The starting design is a 93-residue minibinder that sets its third helix, its fifth helix and the loop after its fourth against ribose-5-phosphate isomerase from an unclassified Parcubacteria group organism. Every structure and binding effect here is predicted, not measured.

Target sequence: MMLFIGADHRGLLLKEEIKQFLTRKHVAFEDCGAHSLDLQDDFTDYAVAVARKVSESPADHRGIVMCGSGVGVDIVANRFPEVRCALSWEVAIVKQSREHEDINMVAIPAEHIAGSEAIAVVEAFLHTPFSKKEKYIRRIGEINELSQSK

Starting design: QRRFKLSPAERDRLREFVGNDPALLNLLAGFFEKNPLPPDISLQAFARRFQAYAQEVLAQNPSLRERFEGADNADYVRLVRALYEVYQERARQ

Predicted starting complex, target first:
Amino acid sequence: MMLFIGADHRGLLLKEEIKQFLTRKHVAFEDCGAHSLDLQDDFTDYAVAVARKVSESPADHRGIVMCGSGVGVDIVANRFPEVRCALSWEVAIVKQSREHEDINMVAIPAEHIAGSEAIAVVEAFLHTPFSKKEKYIRRIGEINELSQSK
Amino acid sequence: QRRFKLSPAERDRLREFVGNDPALLNLLAGFFEKNPLPPDISLQAFARRFQAYAQEVLAQNPSLRERFEGADNADYVRLVRALYEVYQERARQ
Repeated sequence: MMLFIGADHRGLLLKEEIKQFLTRKHVAFEDCGAHSLDLQDDFTDYAVAVARKVSESPADHRGIVMCGSGVGVDIVANRFPEVRCALSWEVAIVKQSREHEDINMVAIPAEHIAGSEAIAVVEAFLHTPFSKKEKYIRRIGEINELSQSK
Repeated sequence: QRRFKLSPAERDRLREFVGNDPALLNLLAGFFEKNPLPPDISLQAFARRFQAYAQEVLAQNPSLRERFEGADNADYVRLVRALYEVYQERARQ
């Protein structure tokens, strides 16, 4: 599993807190930016960078993206056919999304979550397996067919 | 207002990040003067308010922008946490 993380200026503080946590836990990751404060940056650049990395190996690669509300990076990520991104600030939703939707990206609303809660969401995302039940595999196949029709 | 409202101890705490640059110290002091914040504001909400303020000031002073932006992420995080600590101490008084 390879992990990619990205955030615009509004998610920069949280991204660095998550990176410190990952380093303490010896979890390898690639930081796709921002790499310095740029108050004029656009969340789209970082969401695209992470989504492209996840799309290279969607079963093995994982992505974490952040902006103020999380909504913009979530929209951008899901424009990539190989990406299934969930916008979440709750552990229970992330666990279910991993188990049922086999999400490979999570969008975190940096301005609406405490750092400890975001870390709990990241832990749930990284450690919850896909359930591999027939109904969920079928539904994911239906999602994938939408991308092929357009 | 050209006089800084920061105490000498507060200036010393922030000096690592802005040195003795009077324009940067004015930016930081101006934030506290012009942005009344709830005493229980979270760090993330504080950072959002600070970024919004900085964006307005830097739009009016492009030469200051280069001295402020471009710092590595660790330096930015330390500055914001130091400002938050200053705010929390003042809010308790």

Binder L43, Q44 and V77 rest on target L13, while F68 and Y76 meet target L37. Q51, Q55 and E69 gather around target L39, R48 forms a salt bridge with target E111, and the loop carrying G70 and N73 hydrogen-bonds to the target's backbone. Changes are always in the binder, and target residues are labelled as such. Each candidate is built on and compared with the working design, the best so far.

Candidate 1 is A47→M/A71→V. A47 grazes target L13, and A71 grazes target S36 and L37. What is the consequence for binding?

Result: Greatly reduced predicted binding. M47 lies against target L13 and V71 makes a backbone hydrogen bond with target L37, so the contacts do not explain the loss.

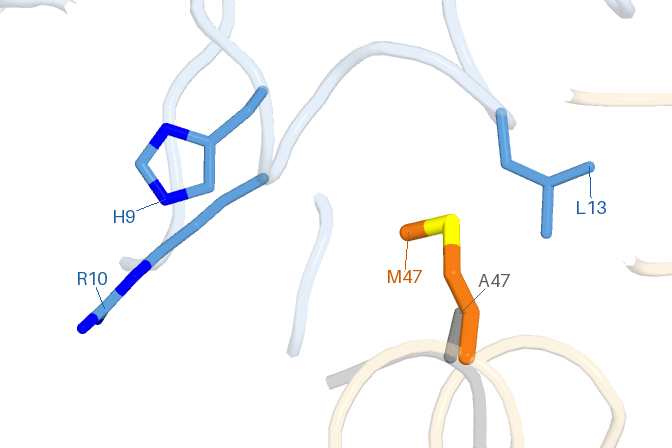
A47→M near target H9, R10 and L13, with the old side chain gray, the new one orange and target residues blue. In every panel, a dashed line is a polar contact in that particular model; only those that persist from model to model count as bonds in the text.

Candidate 2 is Q51→H/G70→K. Q51 contacts target H9 and L39 and hydrogen-bonds to the former's backbone; G70 bonds backbone to backbone with target L37. Before ordering it, ask: does this hurt binding?

Result: Yes, predicted binding suffers badly, and no reliable pose emerges. Glycine allows backbone angles that lysine resists, so the loop may be strained, though either change could be responsible.

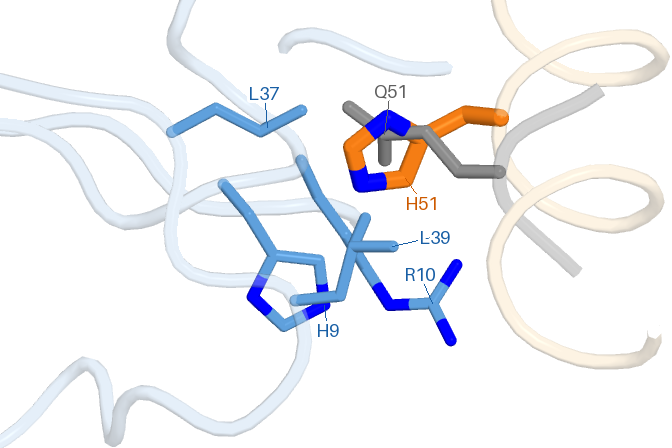
Q51→H near target H9, R10, L37 and L39.

Candidate 3 is G70→M/D72→E. G70 holds that backbone bond to target L37, and D72 brushes target H35. True or false: it binds less well than the working design?

Result: True, far less well in the prediction, with its placement uncertain. Replacing G70 is again a suspect.

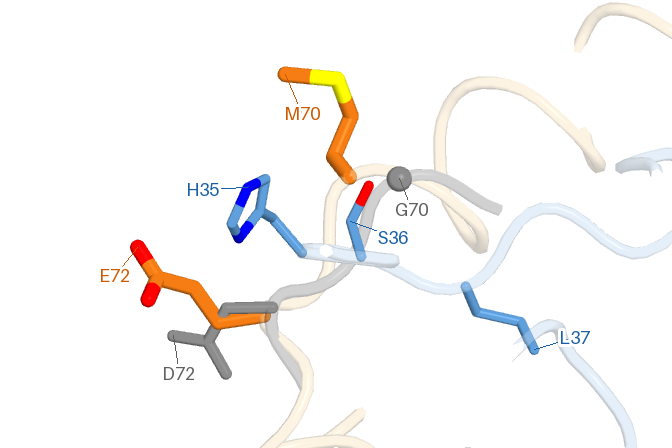
G70→M/D72→E near target H35, S36 and L37.

Candidate 4 is A71→L/N73→D. A71 skims target S36 and L37. N73 contacts target L12, E16 and H35, hydrogen-bonding to target E16 and the backbone of target A34 and S36. What happens to binding?

Result: It likely falls steeply, and the docking is unresolved. Aspartate may be repelled by target E16, and leucine may crowd the loop.

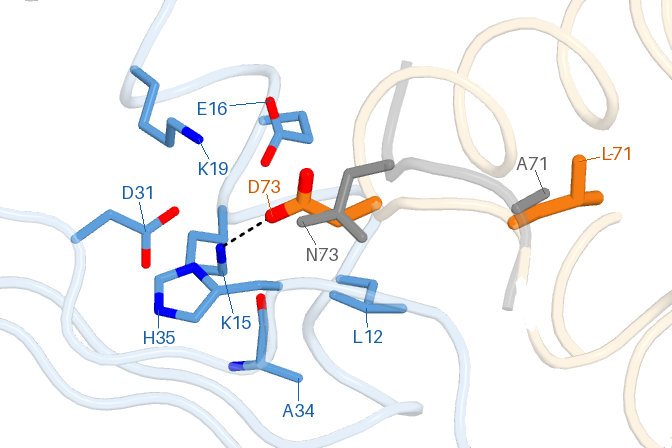
A71→L/N73→D near target L12, E16, A34 and H35.

Candidate 5 is R48→K/F68→W. R48 pairs with target E111, and F68 leans on target L37. Tighter or looser binding?

Result: Much looser, as modelled, with no dependable pose. Lysine keeps the positive charge, so the larger ring at 68 seems the likelier problem.

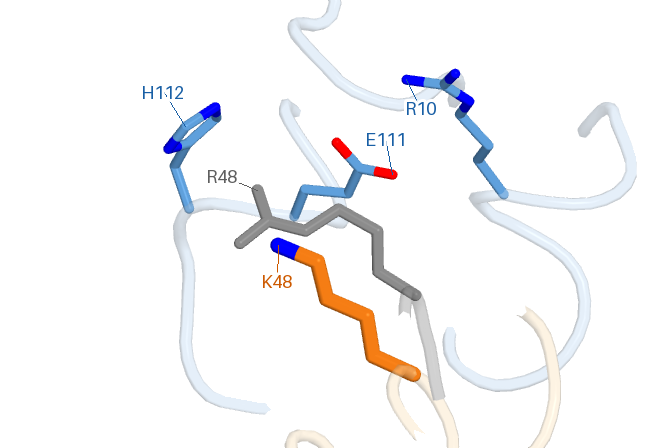
R48→K near target R10, E111 and H112.

Candidate 6 is A47→G/N73→S/Y76→K. A47 brushes target L13, N73 bonds to target E16 and nearby backbone, and Y76 covers target L12 and L37. How would you sum up the effect?

Result: Sharply reduced predicted binding, without a settled arrangement. Lysine is a poor partner for leucines and glycine tends to loosen helices; either could contribute.

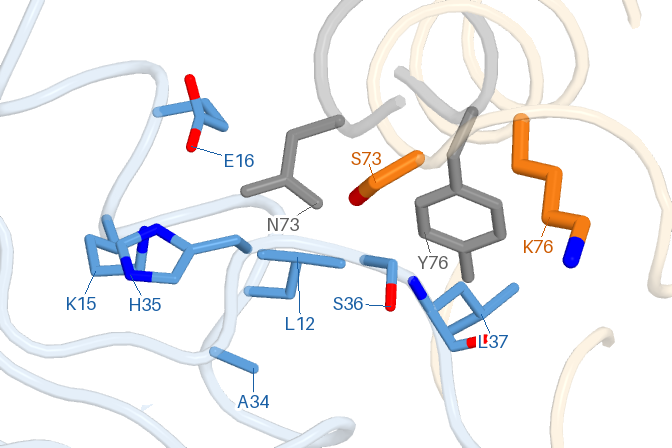
N73→S/Y76→K near target L12, E16, H35 and L37.

Candidate 7 is Q44→N/F68→Y/A71→G. Q44 rests on target L13, F68 on target L37, and A71 only lightly on target S36 and L37. Would this hurt binding?

Result: Yes, severely by prediction, and the binder cannot be placed with confidence. Each change is chemically modest, and the culprit is unclear.

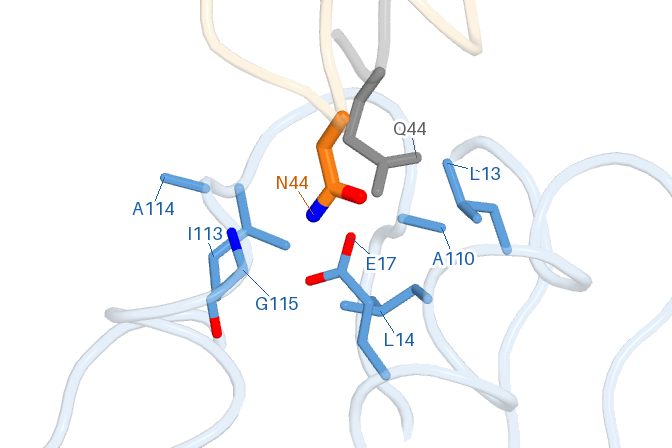
Q44→N near target L13, E17 and A110.

Candidate 8 is L43→V/R48→A. L43 sits against target L13, and R48 makes the salt bridge to target E111. True or false: binding weakens?

Result: False; it is predicted to bind about as well, and the working design stays. V43 still meets target L13, and A48 touches target E111 without pairing charges. The bridge seems dispensable, though new hydrogen bonds from Q44 to target E17 and A71 to target L37 may compensate.

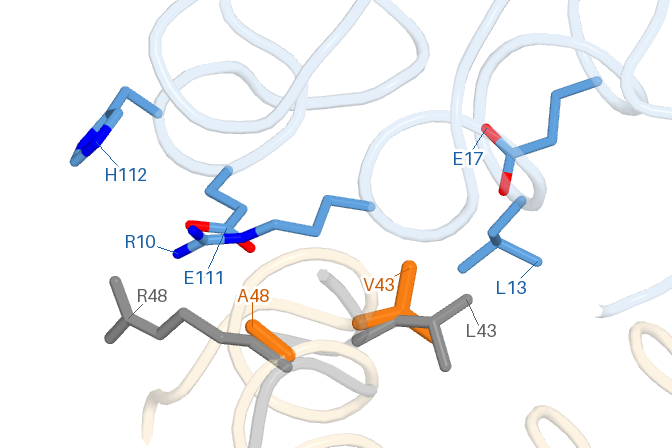
L43→V/R48→A near target R10, L13 and E111.

Candidate 9 is A52→D/Q55→E. A52 has no steady partner, while Q55 contacts target L39 and hydrogen-bonds to its backbone. Which way does binding move?

Result: It likely goes up, and this becomes the working design. D52 forms a salt bridge with target R10, whereas E55 loses the hydrogen bond and only grazes target L39 and Q40. The new charge pair is the plausible source of the gain.

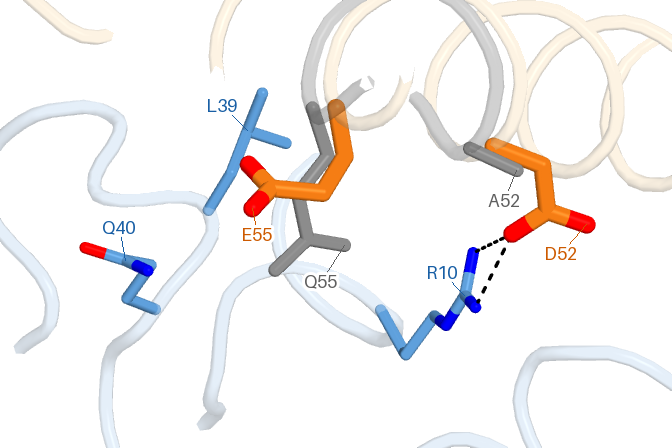
A52→D/Q55→E near target R10, L39 and Q40.

Candidate 10 is A47→Y/Q51→K/N73→F. A47 skims target L13, Q51 now bonds to target R10 as well as H9, and N73 bonds to target E16 and nearby backbone. Tighter or looser?

Result: Far looser in the model, with no trustworthy pose. Lysine may repel target R10, and the rings may not fit.

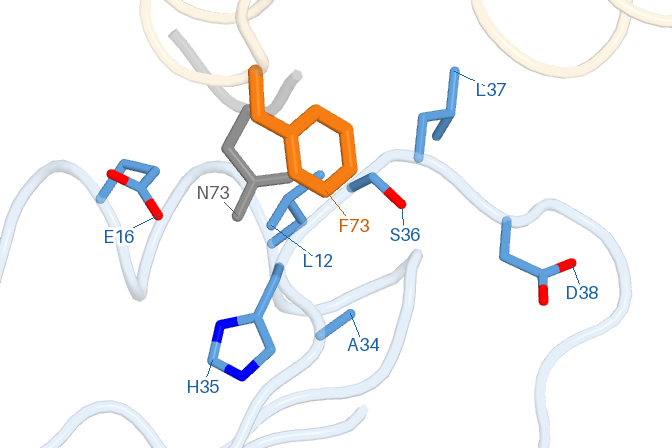
N73→F near target L12, E16, H35 and S36.

Candidate 11 is F68→M/E69→M/D72→Y. F68 contacts target L37, E69 bonds to the backbone of target L39 beside the like-charged target D38, and D72 brushes target H35 and S36. What is the effect on binding?

Result: Greatly reduced predicted binding. M68 shifts to target L39, M69 touches target D38 but lacks the hydrogen bond, and Y72 hardly reaches target L37. N73 also leaves target L12 and E16, suggesting a displaced loop.

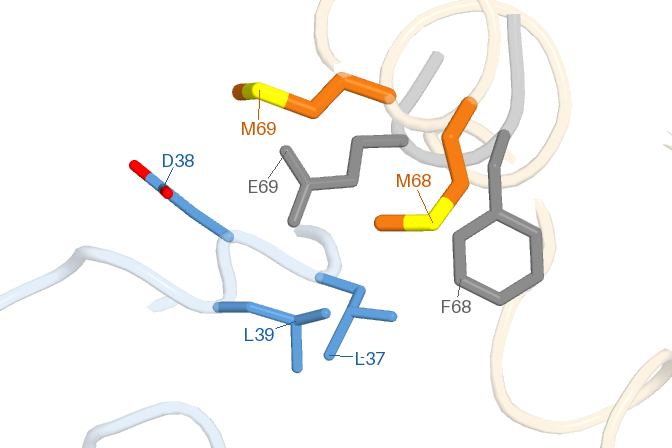
F68→M/E69→M near target L37, D38 and L39.

Candidate 12 is Q51→V/R65→M/N73→D. Q51 engages target H9, R10 and L39, R65 lies against target Q40, and N73 bonds to target E16. Would ordering this cost any binding?

Result: Yes, a great deal by prediction, and the pose is uncertain. Valine may be too short at 51, and aspartate again risks repelling target E16.

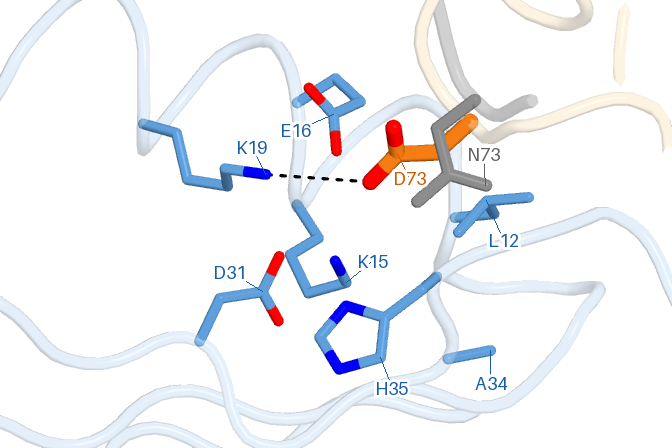
N73→D near target L12, E16, A34 and H35.

Candidate 13 is L43→W/Q51→T/R65→S. The old residues contact target L13, target H9, R10 and L39, and target Q40, respectively. True or false: binding drops?

Result: True, and the computed drop is large. W43 trades target L13 for a hydrogen bond to target E17, T51 only skims its neighbours, and S65 loses contact. Thinner packing is a likely reason, and D52 now sits near the like-charged target E111.

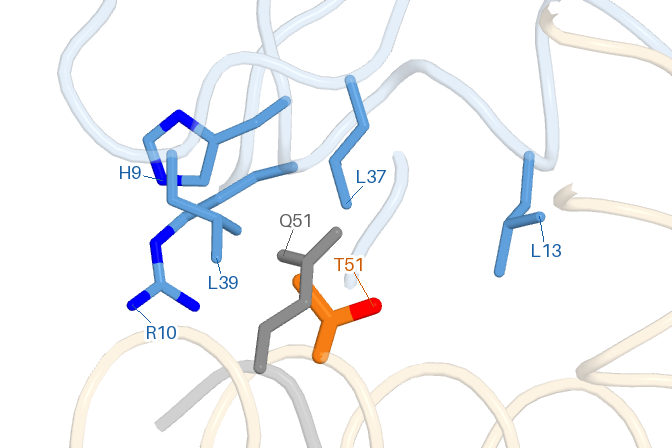
Q51→T near target H9, R10, L13 and L39.

Candidate 14 is E55→Q/N73→G/A74→P. E55 grazes target L39 and Q40, N73 bonds to target E16 and the backbone of target A34 to S36, and A74 has no steady partner. What happens to binding?

Result: It likely rises, making this the working design. Q55 recovers its hold on target L39. Neither G73 nor P74 keeps steady contact, but backbone hydrogen bonds appear from G70 to target L37, A71 to target S36 and R48 to target R10. Glycine and proline may reshape the loop favorably, and N73's contacts appear not to be essential.

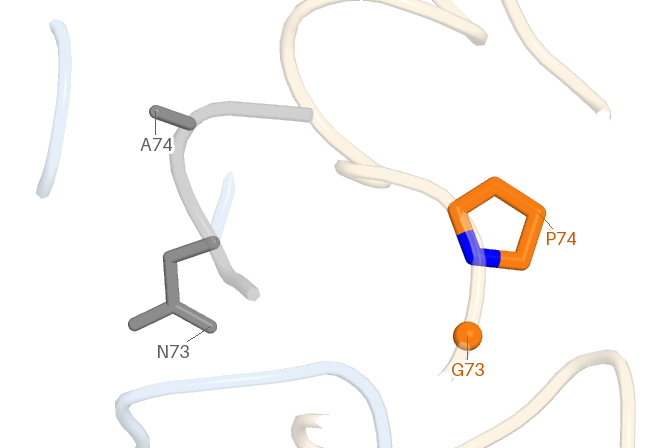
N73→G/A74→P, with the old binder laid onto the new pose and no target residue close enough to draw.

Candidate 15 is E69→S/G70→A. E69 contacts target L39 and bonds to its backbone, and G70 bonds to target L37. Tighter or looser?

Result: Much looser, as predicted. Both hydrogen bonds vanish, F68 leaves target L37, and A71 loses target S36. Even a methyl group at 70 may disturb the loop.

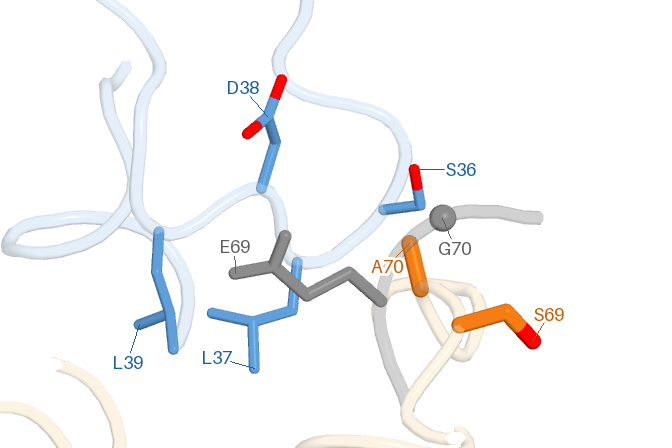
E69→S/G70→A near target S36, L37, D38 and L39.

Candidate 16 is L43→E/Q51→A/Y76→F. L43 meets target L13, Q51 spans target H9, R10 and L39, and Y76 covers target L12 and L37. How does binding fare?

Result: Sharply reduced predicted binding, with no convincing pose. A charge against target L13 and a shortened side chain at 51 are both plausible causes.

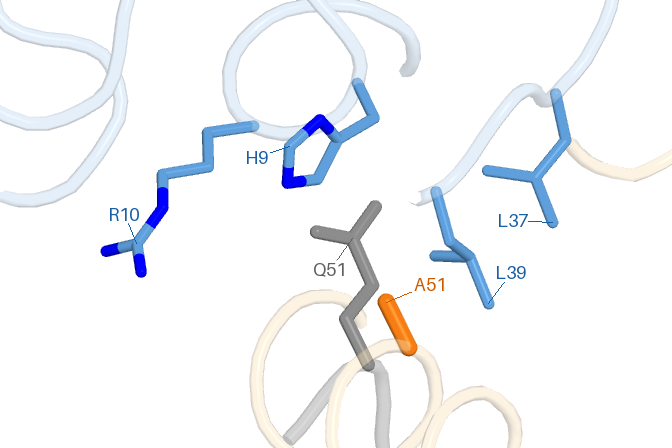
Q51→A near target H9, R10, L37 and L39.

Candidate 17 is Q51→L/E69→S/V80→M. Q51 bonds to target H9 and R10, E69 to target L39, and V80 rests on target L13. Does this hurt binding?

Result: No, it is predicted to be essentially neutral, and the working design stays. L51 packs against target H9 and R10, S69 makes only glancing contact, and M80 loses its partner. New bonds from Q55 to target H9 and R65 to target Q40 may compensate. Fit may matter more than hydrogen bonding at 51, and tolerance of S69 here points toward G70→A as candidate 15's problem.

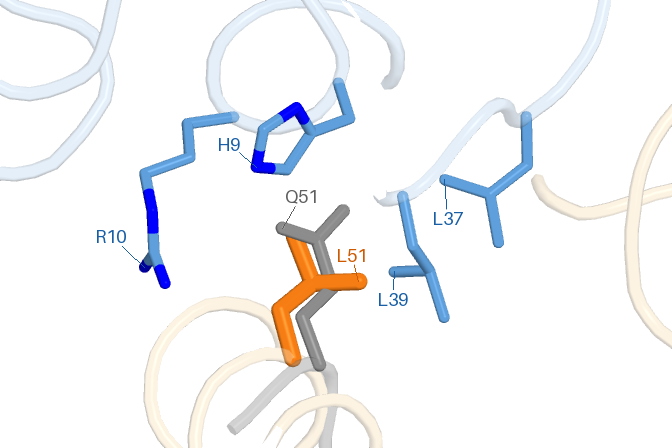
Q51→L near target H9, R10, L37 and L39.

Candidate 18 is L43→I/L58→F/F68→Q. L43 contacts target L13, L58 brushes target L39, and F68 leans on target L37. True or false: it binds less well?

Result: True, predicted binding declines. F58 gains target L39, but I43 hardly reaches target L13, Q68 loses contact and E69 releases target L39. Lost hydrophobic packing probably outweighs the gain.

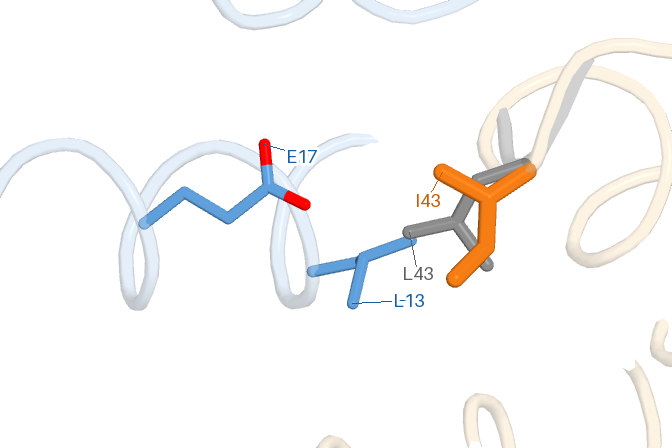
L43→I near target L13 and E17.

The best design is candidate 14, which differs from the start by A52→D/N73→G/A74→P. It is predicted to bind far better than the starting design, with a confidently modelled interface.

Final sequence: QRRFKLSPAERDRLREFVGNDPALLNLLAGFFEKNPLPPDISLQAFARRFQDYAQEVLAQNPSLRERFEGADGPDYVRLVRALYEVYQERARQ

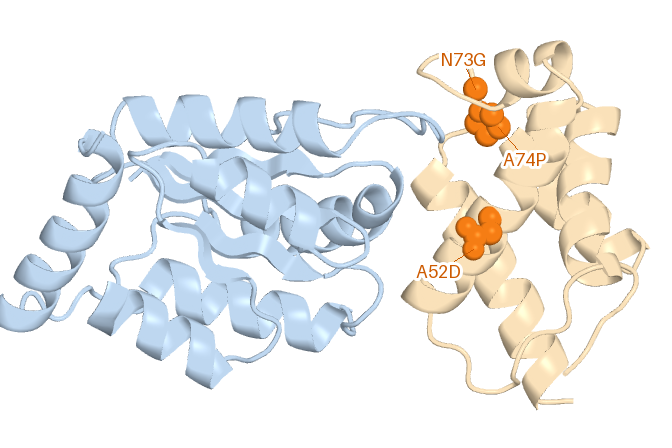
The final complex, with the target pale blue, the binder pale orange and side chains that differ from the start as orange spheres.

Because changes came in groups, the lessons for single positions are inferences. The predictions favor hydrophobic cover for the target's leucines: L43, V77 and V80 on target L13, F68 on target L37, and Y76 on target L12 and L37. Valine is tolerated at 43, but every candidate replacing F68 or Y76 fares worse.

They also favor complementary charges, notably D52 opposite target R10. R81 pairs with target E17 and R48 with target E111, although the latter bridge seems optional. Glutamine suits 55, reaching the backbone of target L39, and 51, where leucine is the only replacement seen without a predicted loss.

In the loop, the predictions favor G70 and A71 for backbone bonds to target L37 and S36, followed by G73 and P74. They argue against any side chain at 70, bulk at 47 or 71, short or positively charged residues at 51, aspartate near target E16, and charges against the target's leucines.